# Fitting a nanobody to a RelE/ParE family toxin

A site that mixes hydrocarbon with polar and charged groups poses a chemical problem: a binder must cover the oily patches without burying polar atoms that then lack partners. Here such a site spans helices and a short strand of a type II toxin-antitoxin system RelE/ParE family toxin from Campylobacterales.

Target sequence: MKLRFEKEFVLSLQRKIQFIALDSLASAKAFQKGILESCEALLEMPYKYRQSLYHDDKNIRDLIYKGYTIIYAIEEEFISVLALINQESYTFKA

Starting nanobody: QVQLQESGGGLVQAGGSLRLSCATSTHTFSLYSMAWFRQAPGKEREFVAVLSSSGGSTDYANSVKNRFTISRDNAKNTVYLQMNSLKPEDTAVYYCAAGFSLSGRFTVETVVNWGQGTQVTVSS

The predicted pose of the binder on its target:
Amino acid sequence: MKLRFEKEFVLSLQRKIQFIALDSLASAKAFQKGILESCEALLEMPYKYRQSLYHDDKNIRDLIYKGYTIIYAIEEEFISVLALINQESYTFKA
Amino acid sequence: QVQLQESGGGLVQAGGSLRLSCATSTHTFSLYSMAWFRQAPGKEREFVAVLSSSGGSTDYANSVKNRFTISRDNAKNTVYLQMNSLKPEDTAVYYCAAGFSLSGRFTVETVVNWGQGTQVTVSS
């Protein structure tokens, strides 16, 4: 099983890291590392987290990291990382 | 938002060398993996080289291994591509790219910003 990253997630990660870096470059690097390590850990335990509150599908899950939600889908050969959101401001397109 | 400006392209004879530069003014430069891609007329944009944000990891396309070297200077917010032993097949527009190496891979899907490109022409 492998990770696959959607463009929306990649662009959201960029925006969040750049926002954090306005205050602290070190905090931005730590956030990037934490997000990526959390995604890598999904390969060992794909169903560890709850079904997504944003989607009506058992294979779409929410991973929470420091007040942010990583939405991911479990597929046969891939875990697709779909989005990175603040829980109050989310619009998703698949 | 990363803004990228390439320079150093030009005309060179086969066997020659060029060094491309890609500069940015943003202090967030060190957050990104930096890469070079190239596109010859009528062909798809192809990967050339990548250097990780930590600076410890590089990868190269097989066609350029041992001839091209990617490096970065975070103090100058600049990435370089040293191209040696140039061949006519290396003729292309070369693009600088900033993005993320996610799950050990740097792909066009993980690019967040492209430069405008610089032409390299290798005559036989």

All structures and binding verdicts here come from computation, not experiment. Residues are numbered sequentially along each chain, without an antibody numbering scheme. Each design modifies the incumbent, the best so far, and is compared with it.

## V112F

The binder's V112, in CDR3, rests against target Q14. With phenylalanine there, the design comes out ahead in the prediction and becomes the incumbent. The ring keeps Q14, perhaps covering it more broadly. Elsewhere, binder F100 reaches target L36 and binder T110 meets target F5, while binder L31 loses target I17 and binder V111 loses its backbone hydrogen bond to target K7.

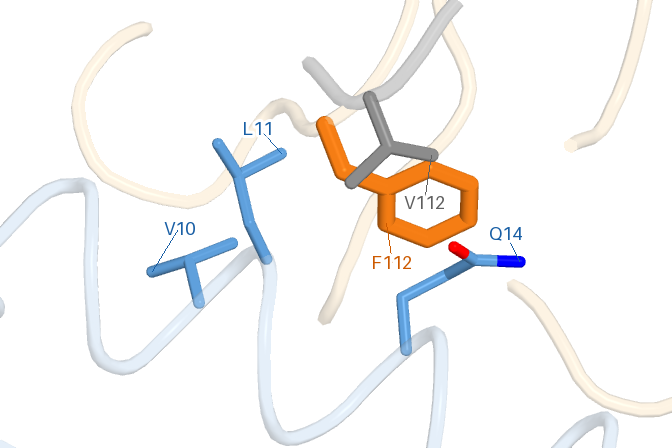
V112F beside target V10, L11 and Q14, with the old side chain gray, the new one orange and target residues blue. Each close-up shows one of several predicted models, with close polar atoms joined by dashes; the text counts only contacts that most of the models share.

## L102S

In CDR3, L102 lies against the target's L3, F5 and E40. Serine puts the design behind in the prediction. It keeps F5 and hydrogen-bonds to E40, but this apparently does not repay the loss of nonpolar bulk.

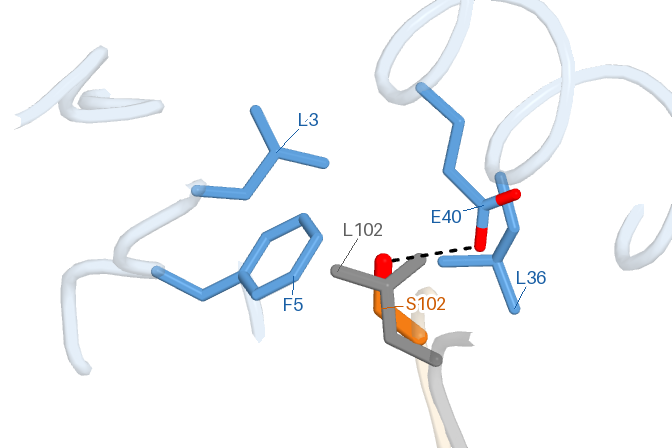
L102S with target L3, F5, L36 and E40.

## Y32V

CDR1's Y32 contacts Q14, I17 and Q18 on a target helix. The valine design comes out behind in the prediction. V32 makes no lasting contact, although binder H27 gains target A21 and L22 and the bond to K7 returns. A short, purely nonpolar side chain may suit this glutamine-rich edge poorly.

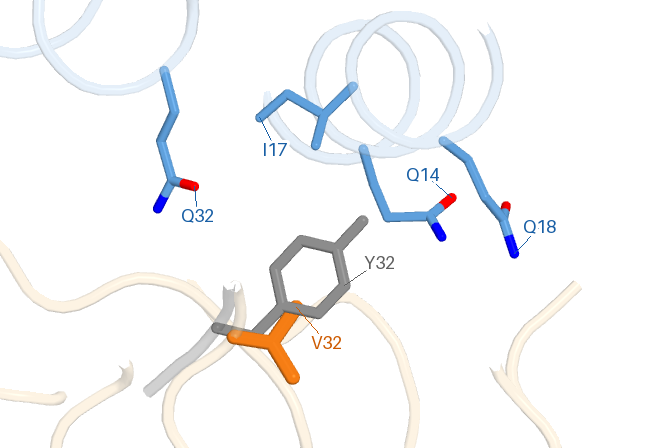
Y32V with target Q14, I17, Q18 and Q32.

## L31I

The neighboring L31 touches target L25, A28 and K29, and its backbone hydrogen-bonds to target Q32. Isoleucine leaves the prediction about level, so leucine stays. I31 retains only L25 and the backbone bond, suggesting some latitude in hydrophobic shape here.

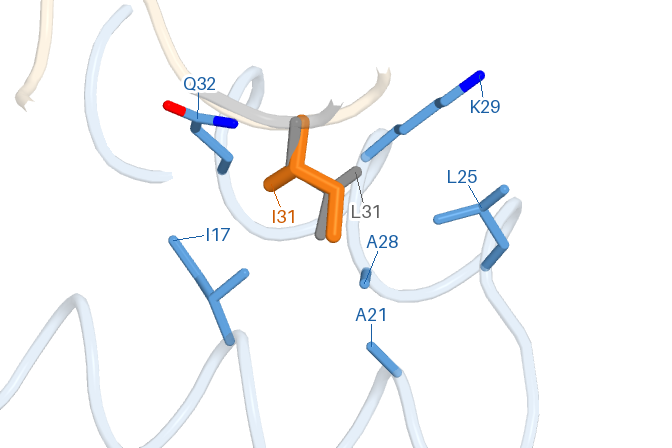
L31I with target L25, A28, K29 and Q32.

## L102R

Arginine replaces the leucine that contacts target L3, F5 and E40. This design falls far behind in the prediction, and its position on the target becomes uncertain. Although E40 offers an opposite charge, placing a guanidinium group among hydrophobic residues probably costs too much.

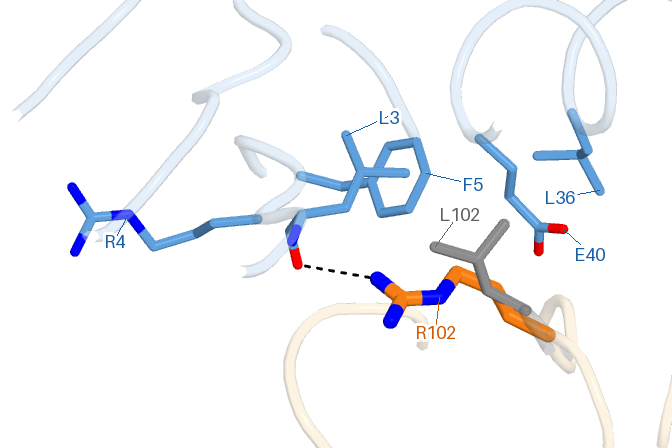
L102R with target L3, F5, L36 and E40.

## S101Q

The binder's S101, in CDR3, only grazes target L36. With glutamine the prediction is essentially unchanged, and serine is kept. The longer side chain also just brushes L36, and the returning bond from binder V111 to target K7 brings no evident advantage.

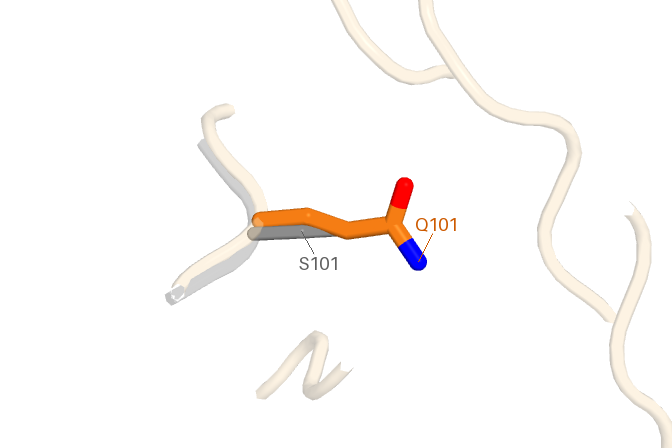
S101Q, with no target residue near enough to be drawn.

## F100W

CDR3's F100 nestles among target V10, L13, Q14, I17, Q32 and L36. Tryptophan comes out far behind in the prediction. No reliable binding arrangement emerges, plausibly because the larger double ring does not fit this space.

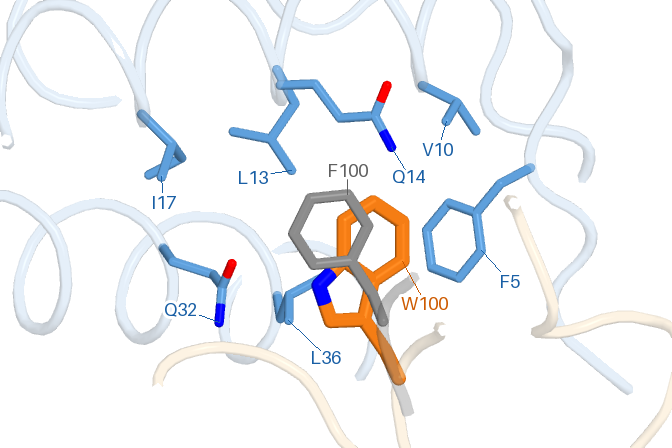
F100W with target V10, L13, Q14, I17, Q32 and L36.

## F100L

Leucine takes the place of the same well-surrounded phenylalanine. The prediction puts it behind, again without a trustworthy placement. With both larger and smaller hydrophobes losing ground, the site seems to select for phenylalanine's size and flat shape.

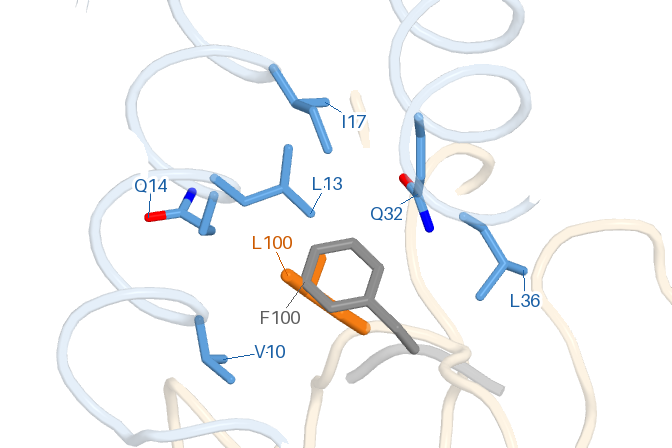
F100L with target V10, L13, Q14, I17, Q32 and L36.

## L31G/S103L

Binder L31 covers target L25, A28 and K29, while S103 in CDR3 hydrogen-bonds to target E40 through both backbone and side chain. Changing them to glycine and leucine leaves the design far behind in the prediction, with no dependable docking. A hydrophobic side chain and a hydroxyl vanish together, so either loss, or both, could be responsible.

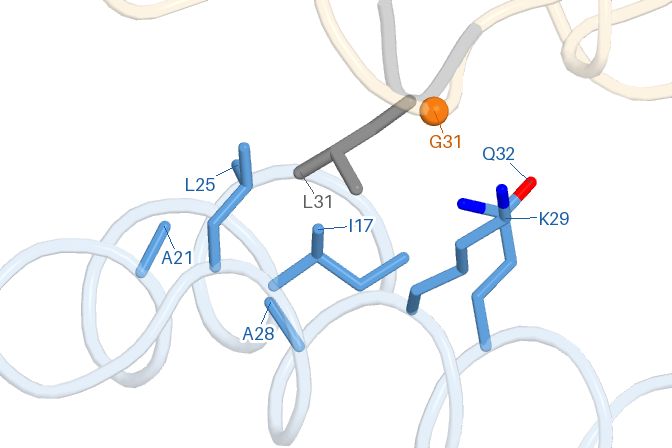
L31G, laid onto the earlier design's pose, with target L25, A28, K29 and Q32.

## S54G

S54, in the binder's CDR2, has no persistent target contact. Glycine comes out about even in the prediction and is not adopted. It too stays out of contact, consistent with a position outside the interface, though the bond to target K7 reappears elsewhere.

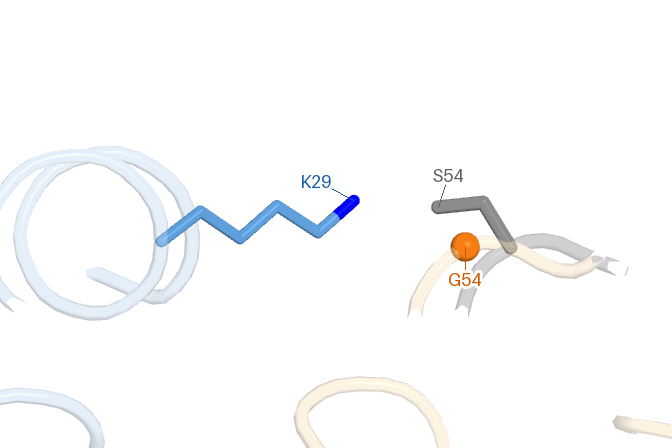
S54G with target K29.

## L102F

Phenylalanine now replaces L102, which still sits against target L3, F5 and E40. The design moves ahead in the prediction and becomes the incumbent. F102 contacts target F5, L36 and C39, while binder F100 gives up L36 and binder L31 regains target I17. A broad, uncharged ring probably fills this hydrophobic patch better than leucine, serine or arginine.

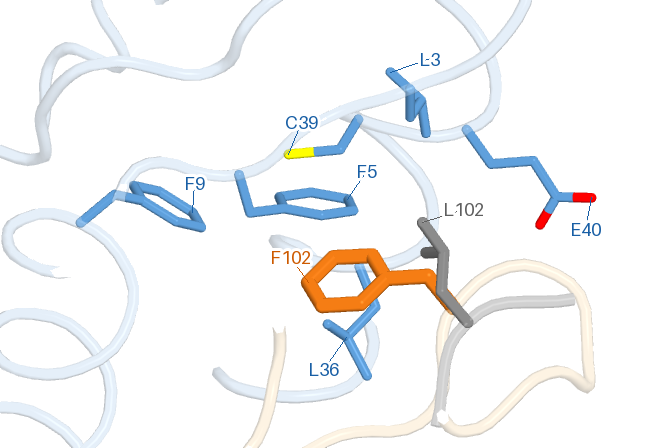
L102F with target L3, F5, L36, C39 and E40.

## T110M

CDR3's T110 leans on target F5. Methionine comes out ahead in the prediction and is carried forward. M110 has the same partner, but its flexible, sulfur-containing chain may mold better to the aromatic ring. Binder F102 also gains target L3 and E40, while binder L31 loses target I17.

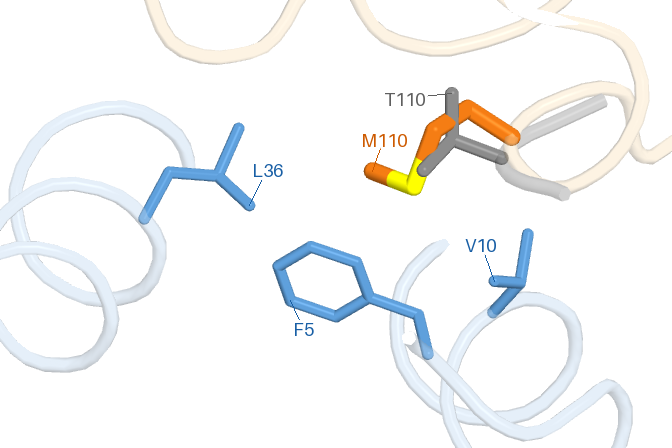
T110M with target F5, V10 and L36.

## E109F/M110V

Binder E109, in CDR3, skims target L3, R4, F5 and V10, and M110 contacts F5. Phenylalanine and valine at these positions send the design far behind in the prediction. F109 finds no steady partner, V110 touches F5 and V10, and the bond to K7 is absent. Removing an acid near R4 or shortening residue 110 could each hurt; this pair cannot separate them.

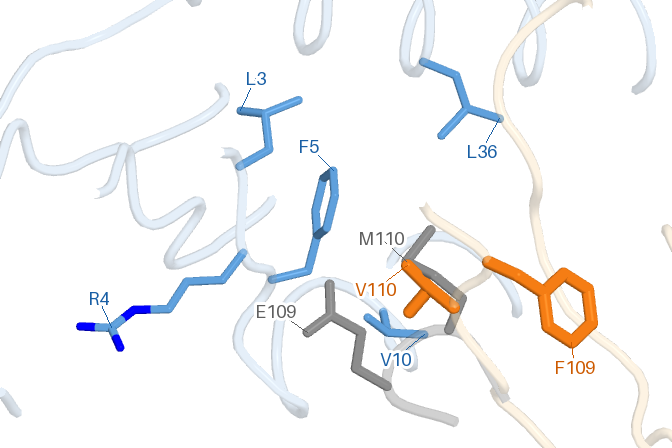
E109F/M110V with target L3, R4, F5 and V10.

## E109Y/F112Q

Tyrosine replaces E109, loosely associated with the target strand, and glutamine replaces F112, which lies against target Q14. The prediction places this design far behind and cannot seat it confidently. Losing the ring at 112 may contribute, but the effect of losing the acid at 109 remains entangled with it.

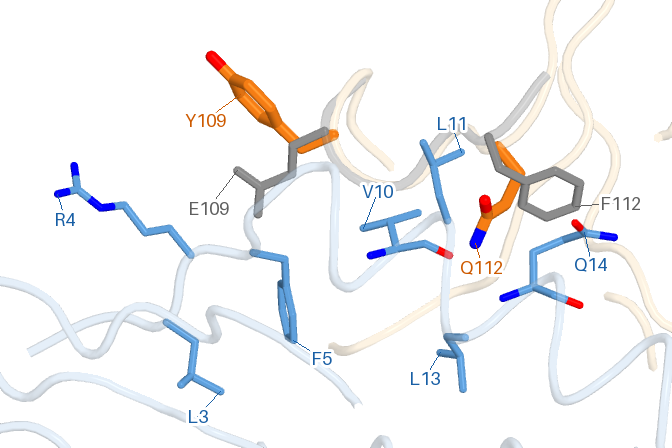
E109Y/F112Q, laid onto the earlier design's pose, with target R4, F5, V10 and Q14.

## F100L/M110T

Binder F100, against target V10, L13, Q14, I17 and Q32, becomes leucine, while M110, against target F5, reverts to threonine. Together they come out far behind in the prediction. L100 holds only V10 and L13, and T110 merely brushes F5 and V10. Each residue was already the less favored choice in a single-change comparison, so both likely contribute.

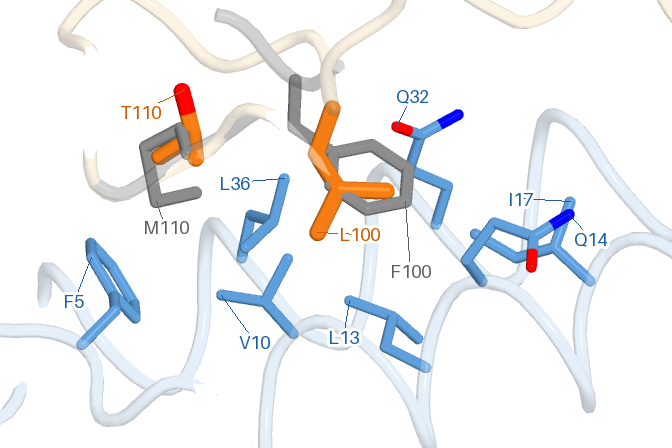
F100L/M110T with target F5, V10, L13, Q14 and I17.

## Y32N/T107D

Binder Y32 now hydrogen-bonds to target Q14 and lies against Q14 and I17, whereas CDR3's T107 has no regular target contact. With asparagine and aspartate respectively, the design comes out ahead in the prediction and becomes the incumbent. N32 only grazes Q14, and D107 stays clear of the target. Elsewhere, binder T28, E109 and F112 gain target Q18, R4 and V10 respectively, while binder L31 loses its bond to target Q32.

The changed residues' own contacts do not explain the gain, and neither can be credited alone. Tyrosine is evidently dispensable in this setting, despite the valine result.

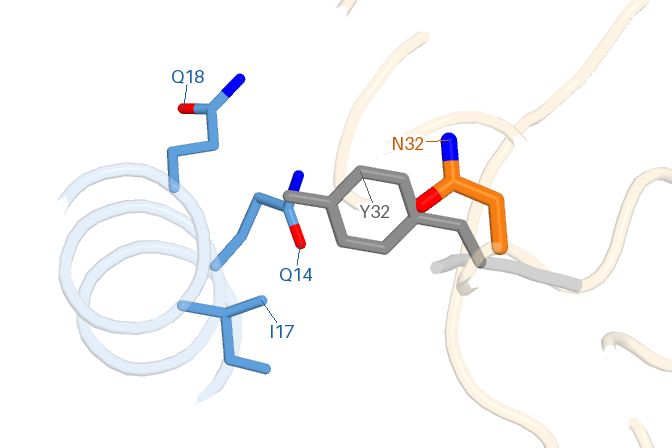
Y32N with target Q14, I17 and Q18.

## The resulting nanobody

The best design carries Y32N/L102F/T107D/T110M/V112F. It comes out far ahead of the start in the prediction, with a confidently modelled interface.

Final sequence: QVQLQESGGGLVQAGGSLRLSCATSTHTFSLNSMAWFRQAPGKEREFVAVLSSSGGSTDYANSVKNRFTISRDNAKNTVYLQMNSLKPEDTAVYYCAAGFSFSGRFDVEMVFNWGQGTQVTVSS

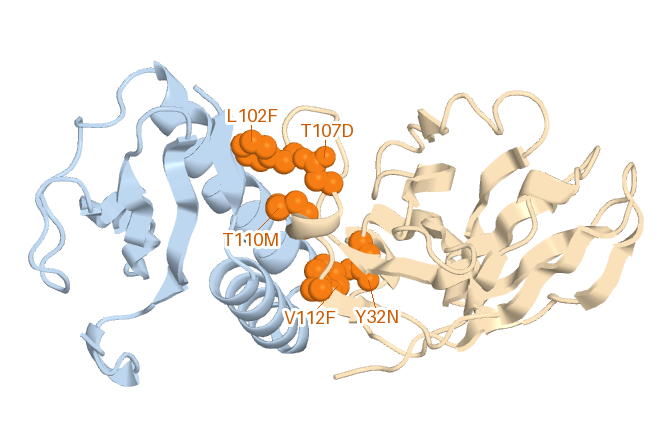
The final complex, with the target pale blue, the binder pale orange and side chains that differ from the start as orange spheres.

## What this target wants

The predictions favor a hydrophobic CDR3 core. They prefer phenylalanine at binder position 100, against the target helix bearing V10, L13 and I17, and at 102, against target L3, F5, L36 and C39. Methionine at 110 suits target F5, and phenylalanine at 112 suits target V10 and Q14. In CDR1, leucine or isoleucine at 31 covers target L25.

Polar contacts border this core in the model: binder H27 bonds to the backbone of target Q18, T28 to target Q14, S103 to target E40, E109 to the backbone of target F5, and the V111 backbone to target K7. None is tested in isolation.

The predictions disfavor tryptophan or leucine at 100, serine or arginine at 102, and valine at 32. Glycine at 31, leucine at 103, aromatics at 109, valine at 110 and glutamine at 112 also warrant caution, though each loses only as part of a pair. The changes tried at 54 and 101 make little predicted difference.